# Designing a minibinder against a Terrisporobacter DUF116 protein

The binder covers a mostly helical surface of a DUF116 domain-containing protein from Terrisporobacter, where nonpolar side chains lie among charged and polar ones. All structures and outcomes here are computed, and none has been confirmed by experiment.

Target sequence: MSTLEIEDIFENKAKIELGPYTQNVDKFLILAKEKYKYREDYITCTKKEVEYHLNMVGAEIMNKSYRDMFIKSKEKRLLLPSCMKAQNENYCKSIKTKEGYICANCTESCHINKYDKLGKDYNFKVYIIPHESNITIKRKFQYGDIGIIGVACVLNLISGGLKAKNLGFVPQCVFLDYCGCKSHWHESGIITDINKDKLLNTLGIESANIQGD

Starting binder, 93 residues: SSSAEKQLDEIIKKAPKSQINAFFVLMLLKDYVENAGDGDEDVIKEIDKLLDELDDVENEDEIEDIQKKIIKLVVKYLGFGKSSNSAIGKALS

The two are predicted to dock like this:
């Protein structure tokens, strides 16, 4: 099968899955071609591939630097972006708090609902944070007390992690599967997720204990 | 944490994001080598050399060249490679 035939198969599949929902499918396909061969979660939003890899190595350095302190932290939080929601934000019944929005568990197919339930099983709190500027805390705490797993597209992950560190949290970073999420590209775009095994590994939880969907 | 973090905020306001992120990665690596790693002086000198090169860039092509050098240094020092489950290990294998 030629490279051109592979690209045609991918392009047709994307048009079938996305075409009814967006005028931006051709732009998405251009960006996807640059990264699509192996990992859609690294698809660029108009940036050179080297910049994505640079941010990826920066995130891994941050994870290594703060790993031990994160594991020892008494409270662990998972900060999730709005682009993981099943529906547009107008349908989400999440509850605003001082630390962020809390999932109301209204839709079983929502990725945020999945991770909120996982947090109840594995003792971490899930907050929905629409923007890194919303990372905050309204009470005093000691450095090292609160570990935060930040989730963002690769281009924003380092800045979000640094923000959390500056506020006194112990950061860890987990990438979104890809940048071309519904919130940034299309009102009806593809909903993005994270690698669950990477999340569990970051939490210090053996992924072998977790089965399928 | 206050003074260095304040300086980073000012840099973010002034420089292109690609240059800012390269600076962040080098500083993260340097902090790692000095505080969590083995304190390898040759690696620290290479980081400082790359920081100097980054400060002197005049265009996007020069930034890209430095970004590639940073990635190679990080991969070499941290041992990212085949079979790694990290996103970097997968991209390099």
């Amino acid at each position: 099968m030629s490279t051109l035939e592979i690209e045609d198969i991918f392009e047709n599949k994307a048009k079938i899955e996305l075409g009814p929902y967006t005028q931006n499918v051709d732009k998405f396909l251009i960006l996807a071609k640059e990264k699509y061969k192996y990992r859609e979660d690294y698809i660029t939003c108009t940036k050179k591939e080297v910049e994505y890899h640079l941010n990826m190595v920066g995130a891994e350095i941050m994870n290594k630097s703060y790993r031990d302190m994160f594991i020892k932290s008494k409270e662990k939080r998972l900060l999730l972006p709005s682009c993981m929601k099943a529906q547009n934000e107008n349908y989400c019944k999440s509850i605003k708090t001082k630390e962020g929005y809390i999932c109301a568990n209204c839709t079983e197919s929502c990725h945020i609902n999945k991770y909120d339930k996982l947090g109840k099983d594995y003792n971490f709190k899930v907050y929905i944070i629409p923007h890194e500027s919303n990372i905050t805390i309204k009470r005093k705490f000691q450095y090292g007390d609160i570990g935060i797993i930040g989730v963002a597209c690769v281009l924003n992950l380092i800045s979000g992690g640094l923000k959390a560190k500056n506020l006194g949290f112990v950061p860890q970073c987990v990438f979104l599967d890809y940048c071309g999420c519904k919130s940034h590209w299309h009102e009806s775009g593809i909903i993005t997720d994270i690698n669950k095994d990477k999340l569990l590994n970051t939490l210090g939880i053996e992924s072998a204990n977790i089965q399928g969907d | 944490s206050s003074s260095a973090e304040k300086q980073l905020d000012e840099i973010i306001k002034k420089a292109p994001k690609s240059q800012i992120n390269a600076f962040f990665v080098l500083m993260l690596l340097k902090d790692y080598v000095e505080n969590a790693g083995d304190g390898d002086e040759d690696v620290i000198k290479e980081i400082d050399k790359l920081l100097d090169e980054l400060d002197d860039v005049e265009n996007e092509d020069e930034i890209e060249d430095i970004q590639k050098k940073i990635i190679k240094l990080v991969v070499k020092y941290l041992g990212f490679g085949k079979s790694s489950n990290s996103a970097i290990g997968k991209a390099l294998s």

Each design mutates the binder, beginning with the starting sequence, and is compared with the best design so far.

## Design 1

Leucine 29 to tryptophan and tyrosine 32 to glutamate change helix 2. Both original residues touch target Ile61, and Tyr32 also meets Lys64 and Ser65. Is this variant going to bind worse?

Result: Yes, worse, as predicted. The binder shifts. Trp29 keeps target Ile61, while Glu32 has only a salt bridge to Lys64, which probably cannot replace the ring's packing.

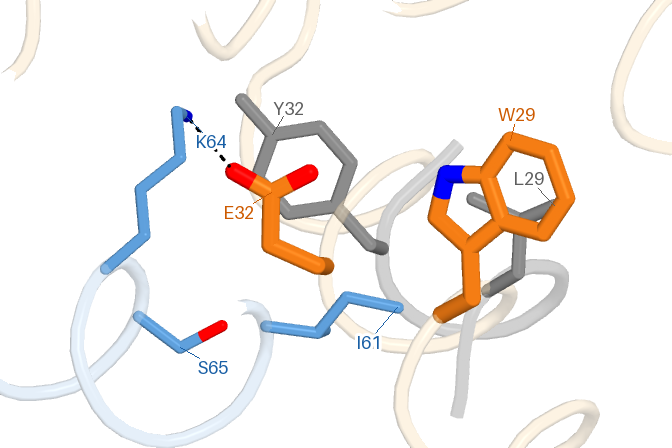
Leucine 29 to tryptophan and tyrosine 32 to glutamate beside target Ile61, Lys64 and Ser65, with old side chains gray, new ones orange and target residues blue. Throughout, dashed lines are the polar contacts of just the one model drawn; a bond that most other predictions lack is treated as absent in the text.

## Design 2

Alanine 22, grazing target Leu54, mutates to tryptophan. Glutamine 67, on helix 4 against target Val50 and Leu54, mutates to tyrosine. Would you expect a looser hold?

Result: Yes, the predicted hold loosens greatly. No reliable binding arrangement emerges, perhaps because the rings crowd target Leu54.

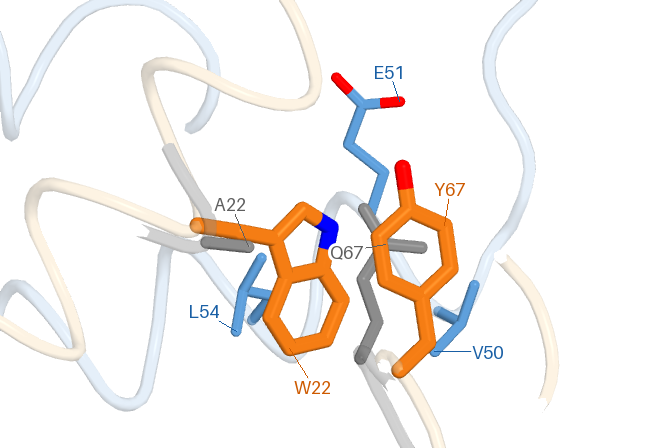
Alanine 22 to tryptophan and glutamine 67 to tyrosine near target Val50, Glu51 and Leu54.

## Design 3

The mutations are glutamate 5 to lysine, leucine 8 to phenylalanine, leucine 29 to glutamine and phenylalanine 80 to glutamate. The first two positions lack lasting target contacts; Leu29 touches target Ile61, and Phe80 touches Val57. Stronger binder or weaker?

Result: Much weaker in the prediction, with no dependable placement. Polar groups likely suit those nonpolar partners poorly.

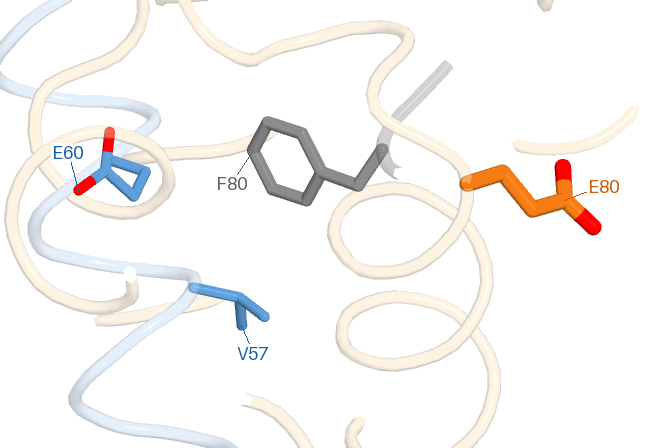
Phenylalanine 80 to glutamate near target Val57 and Glu60.

## Design 4

Alanine 22 to leucine accompanies glutamine 67 to tryptophan. Ala22 brushes target Leu54, and Gln67 rests on Val50 and Leu54. Will binding be worse?

Result: Yes, predicted binding is worse. The binder docks differently, with Leu22 on target Phe10 and Leu54, and Trp67 on Phe10, Lys13, Ala14 and Leu18. The added bulk may not fit the original site.

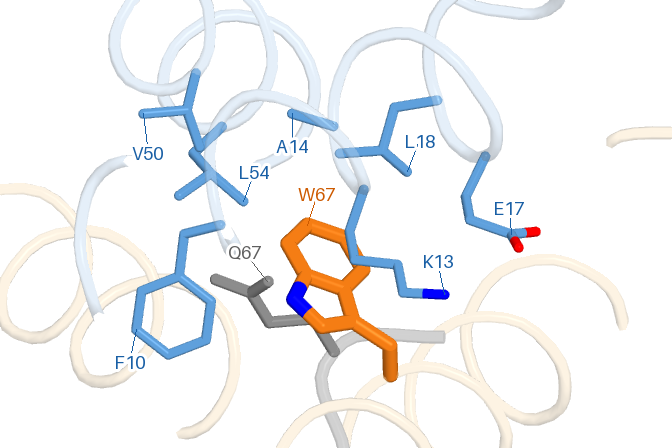
Glutamine 67 to tryptophan with target Phe10, Lys13, Ala14, Leu18, Val50 and Leu54.

## Design 5

Leucine 8, off the interface, mutates to isoleucine, and leucine 29, against target Ile61, to asparagine. Should the hold loosen?

Result: Yes, it is predicted to loosen sharply, leaving the binder's position uncertain. As in design 3, a polar amide facing target Ile61 is a plausible cause, though it is never tried alone.

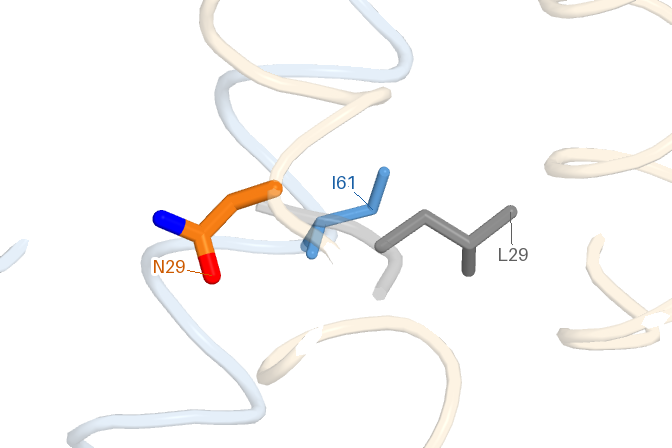
Leucine 29 to asparagine beside target Ile61.

## Design 6

Glutamate 5 to proline alters helix 1, away from the target. Valine 25 to isoleucine enlarges a side chain resting on target Leu54 and Gly58. Is the variant stronger or weaker?

Result: Weaker, by prediction. The binder moves, Ile25 keeps target Leu54 but loses Gly58, and binder Val74 leaves target Ile61. Extra bulk may disturb the fit, or proline may unsettle its helix.

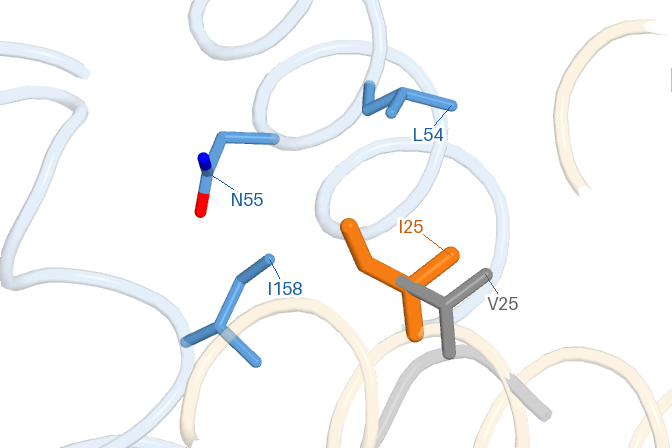
Valine 25 to isoleucine near target Leu54, Asn55 and Ile158.

## Design 7

Valine 25, on target Leu54 and Gly58, mutates to tyrosine, as does phenylalanine 80, on target Val57. Is binding going to suffer?

Result: Yes, predicted binding is far worse, and no convincing complex forms. Glycine lets a neighboring helix approach closely, probably leaving too little room for Tyr25.

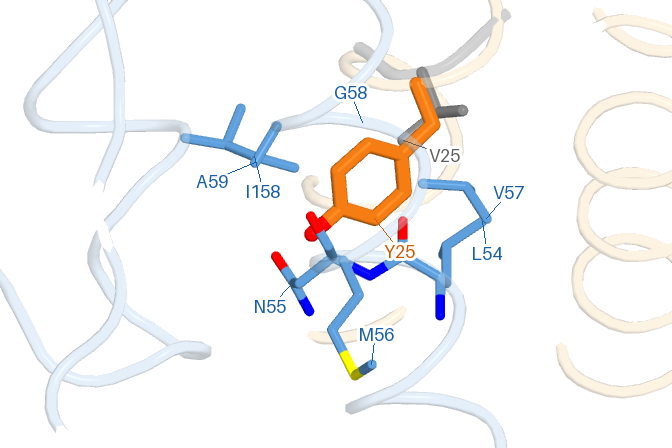
Valine 25 to tyrosine near target Leu54, Gly58 and Ile158.

## Design 8

Phenylalanine 24, against target Ile158 and Leu162, mutates to methionine. Lysine 82, a loop residue with no stable partner on the target, mutates to phenylalanine. Would you expect the hold to loosen?

Result: No, the predicted hold tightens, and both mutations carry forward. Met24 keeps the old contacts and adds target Ser159, while Phe82 skims Lys64. The binder shifts, bringing its Val75 onto target Lys13. Flexible methionine may fit better, but the credit cannot be divided.

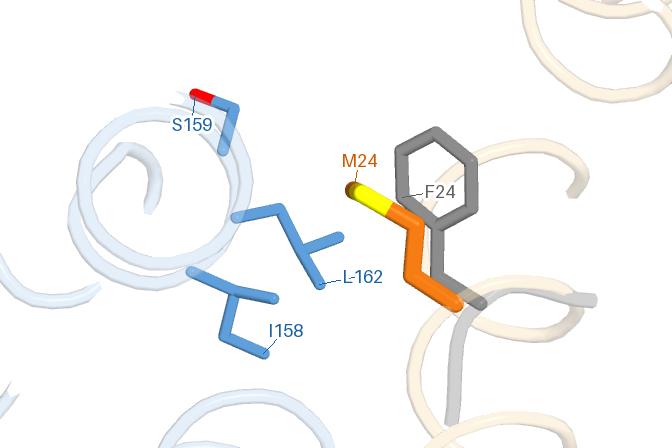
Phenylalanine 24 to methionine beside target Ile158, Ser159 and Leu162.

## Design 9

Asparagine 21, hydrogen-bonded to target Asn55, mutates to proline. Isoleucine 71, lying on target His53 and Leu54, mutates to lysine. Stronger or weaker than the best design so far?

Result: Far weaker as modelled, with no trustworthy placement. Proline cannot donate a hydrogen bond and lysine brings charge to a packed position; either could be responsible.

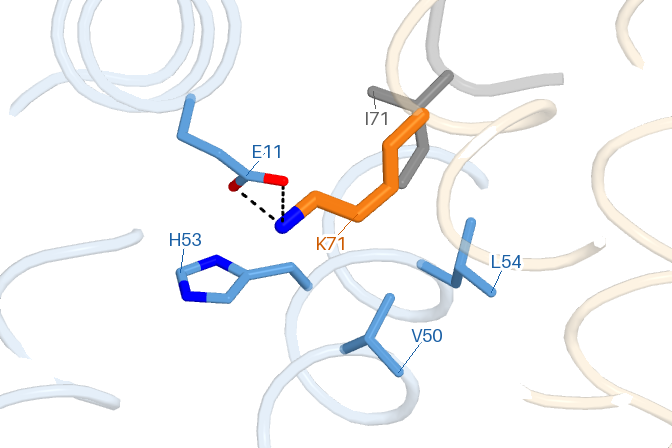
Isoleucine 71 to lysine near target Val50, His53 and Leu54.

## Design 10

Leucine 28 to phenylalanine comes with phenylalanine 82 to isoleucine. Leu28 nestles against target Gly58, Ile61 and Met62, and Phe82 grazes Lys64. Will this variant bind worse?

Result: Yes, much worse in the prediction. Phe28 keeps target Met62 but trades Gly58 and Ile61 for Ile158 and Leu162, and Ile82 has no lasting contact. The binder shifts, possibly because the ring is too large to sit over the glycine.

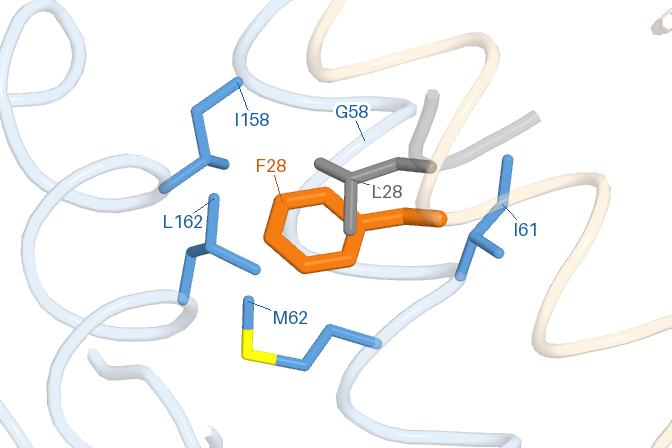
Leucine 28 to phenylalanine among target Gly58, Ile61, Met62, Ile158 and Leu162.

## Design 11

Asparagine 21, which hydrogen-bonds to target Asn55, mutates to tyrosine. Valine 74, touching target Val57 and Ile61, mutates to methionine. Should this loosen the hold?

Result: Yes, the predicted hold is far looser, and the binder finds no clear position. Both replacements are larger, so crowding is a reasonable guess.

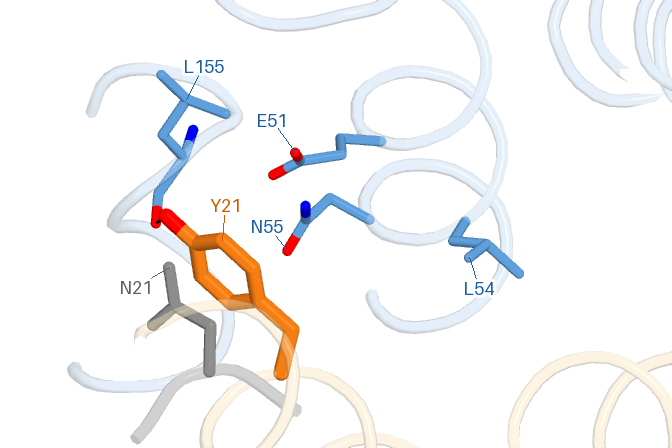
Asparagine 21 to tyrosine near target Glu51, Leu54, Asn55 and Leu155.

## Design 12

The mutations are serine 3 to glutamate, lysine 17 to glutamine, glutamine 67 to methionine and leucine 78 to methionine. Ser3 is off the interface. Lys17 hydrogen-bonds to target Asn156, Gln67 meets Val50 and Leu54, and Leu78 meets Ile61 and Lys64. Stronger or weaker?

Result: Predicted to be stronger, so all four are kept. With the binder shifted, Met67 adds target Glu51 to the old contacts and Met78 retains its partners. Glu3 and Gln17 have no steady ones. A flexible, nonpolar side chain at 67 may suit Val50 and Leu54, though its effect is not isolated.

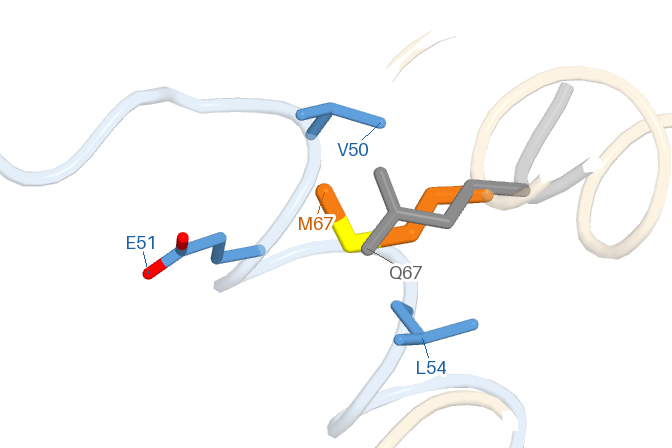
Glutamine 67 to methionine beside target Val50, Glu51 and Leu54.

## Design 13

Valine 74, against target Val57 and Ile61, mutates to alanine. Serine 83, hydrogen-bonded from a loop to target Glu17, mutates to aspartate. Is this variant going to bind worse?

Result: No, it is predicted to bind better, and both mutations stay. Ala74 only brushes the old partners, Asp83 loses the hydrogen bond, and the binder shifts. These contacts do not explain the gain.

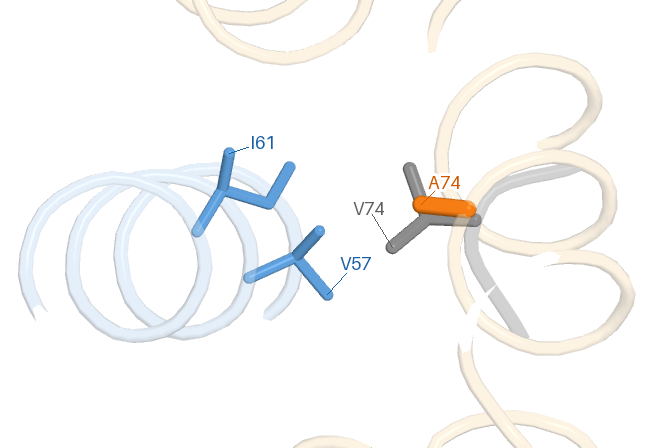
Valine 74 to alanine beside target Val57 and Ile61.

## Design 14

This design combines valine 25 to isoleucine, methionine 67 to phenylalanine, isoleucine 70 to glutamate and serine 84 to phenylalanine. Ser84 has no regular target contact. The others share target Leu54, with Val25 also on Gly58 and Met67 on Val50 and Glu51. Would you expect a looser hold?

Result: Yes, the modelled hold loosens. The binder shifts, Ile25 adds target Asn55 and Ile158, Phe84 reaches Phe10, and Phe67 and Glu70 keep the old partners. Placing a charge against target Leu54 may outweigh the added packing.

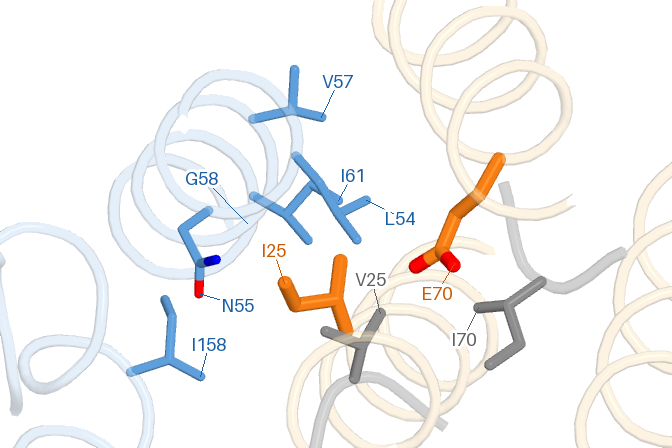
Valine 25 to isoleucine and isoleucine 70 to glutamate near target Leu54, Asn55, Gly58 and Ile158.

## Design 15

Glutamine 17, now just reaching target Lys47 and Glu51, mutates back to lysine. Leucine 51, on binder helix 3 away from the interface, mutates to methionine. Stronger or weaker?

Result: Neither; predicted binding is about on par, so the mutations are not kept. Lys17 regains its hydrogen bond to target Asn156, which apparently adds little, and Met51 stays clear of the target.

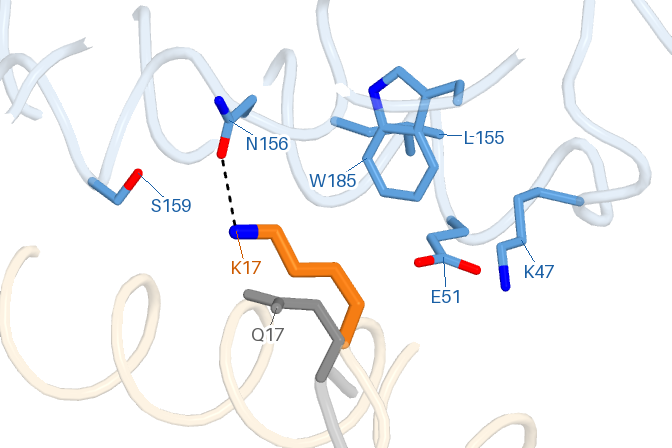
Glutamine 17 to lysine near target Lys47, Glu51 and Asn156.

## Design 16

The mutations are leucine 29 to valine, serine 86 to tryptophan, lysine 90 to arginine and serine 93 to arginine. Only Leu29 has a steady target partner, Ile61. Will binding be worse?

Result: Yes, far worse as computed. Val29 keeps target Ile61, Trp86 grazes His53 and Val57, Arg90 grazes His53, and Arg93 forms a salt bridge with Glu49. The binder shifts and its Asp83 nears target Glu60, so repulsion may contribute.

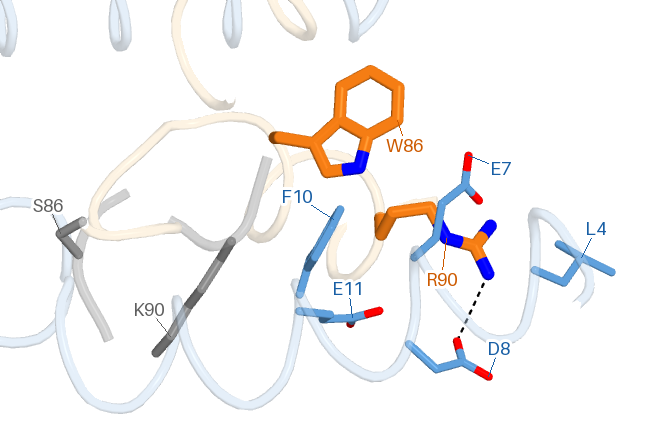
Serine 86 to tryptophan and lysine 90 to arginine, shown with target Glu7, Phe10 and Glu11.

## What the predictions favor

Design 13 is the best overall, with a confidently modelled interface and far better predicted binding than the start. It carries the mutations of designs 8, 12 and 13.

Final sequence: SSEAEKQLDEIIKKAPQSQINAFMVLMLLKDYVENAGDGDEDVIKEIDKLLDELDDVENEDEIEDIMKKIIKLAVKYMGFGFDSNSAIGKALS

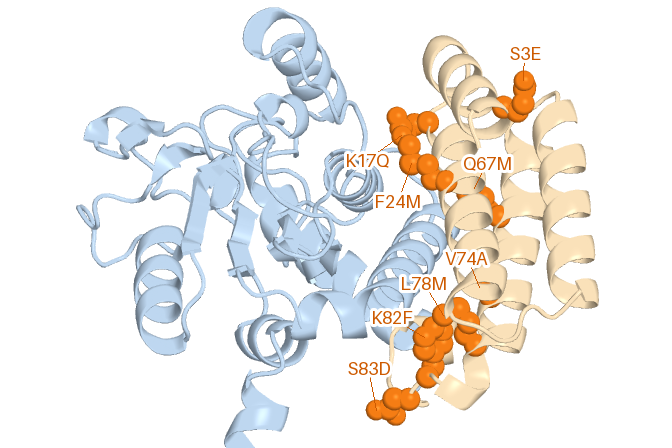
The final complex, with the target pale blue, the binder pale orange and side chains that differ from the start as orange spheres.

The predictions favor moderately sized nonpolar side chains on binder helices 2 and 4. Val25 and Leu28 cover target Gly58, and Leu29 meets Ile61. Ile70 and Ile71 pack around target Leu54, while small Ala74 suffices near Val57. Flexible methionines fit at 24 against target Ile158 and Leu162, at 67 against Val50 and Leu54, and at 78 against Ile61 and Lys64.

Around this core, binder Tyr32 rests on target Lys64 and Ser65, Asn21 hydrogen-bonds to Glu51, and Glu64 forms a salt bridge with Lys48.

The predictions argue against aromatic rings at binder positions 21, 22, 25, 28 and 67, and against polar or charged groups at 29, 70, 71 and 80. Because the mutations come in groups, each preference is an inference. Added contacts alone do not ensure better predicted binding.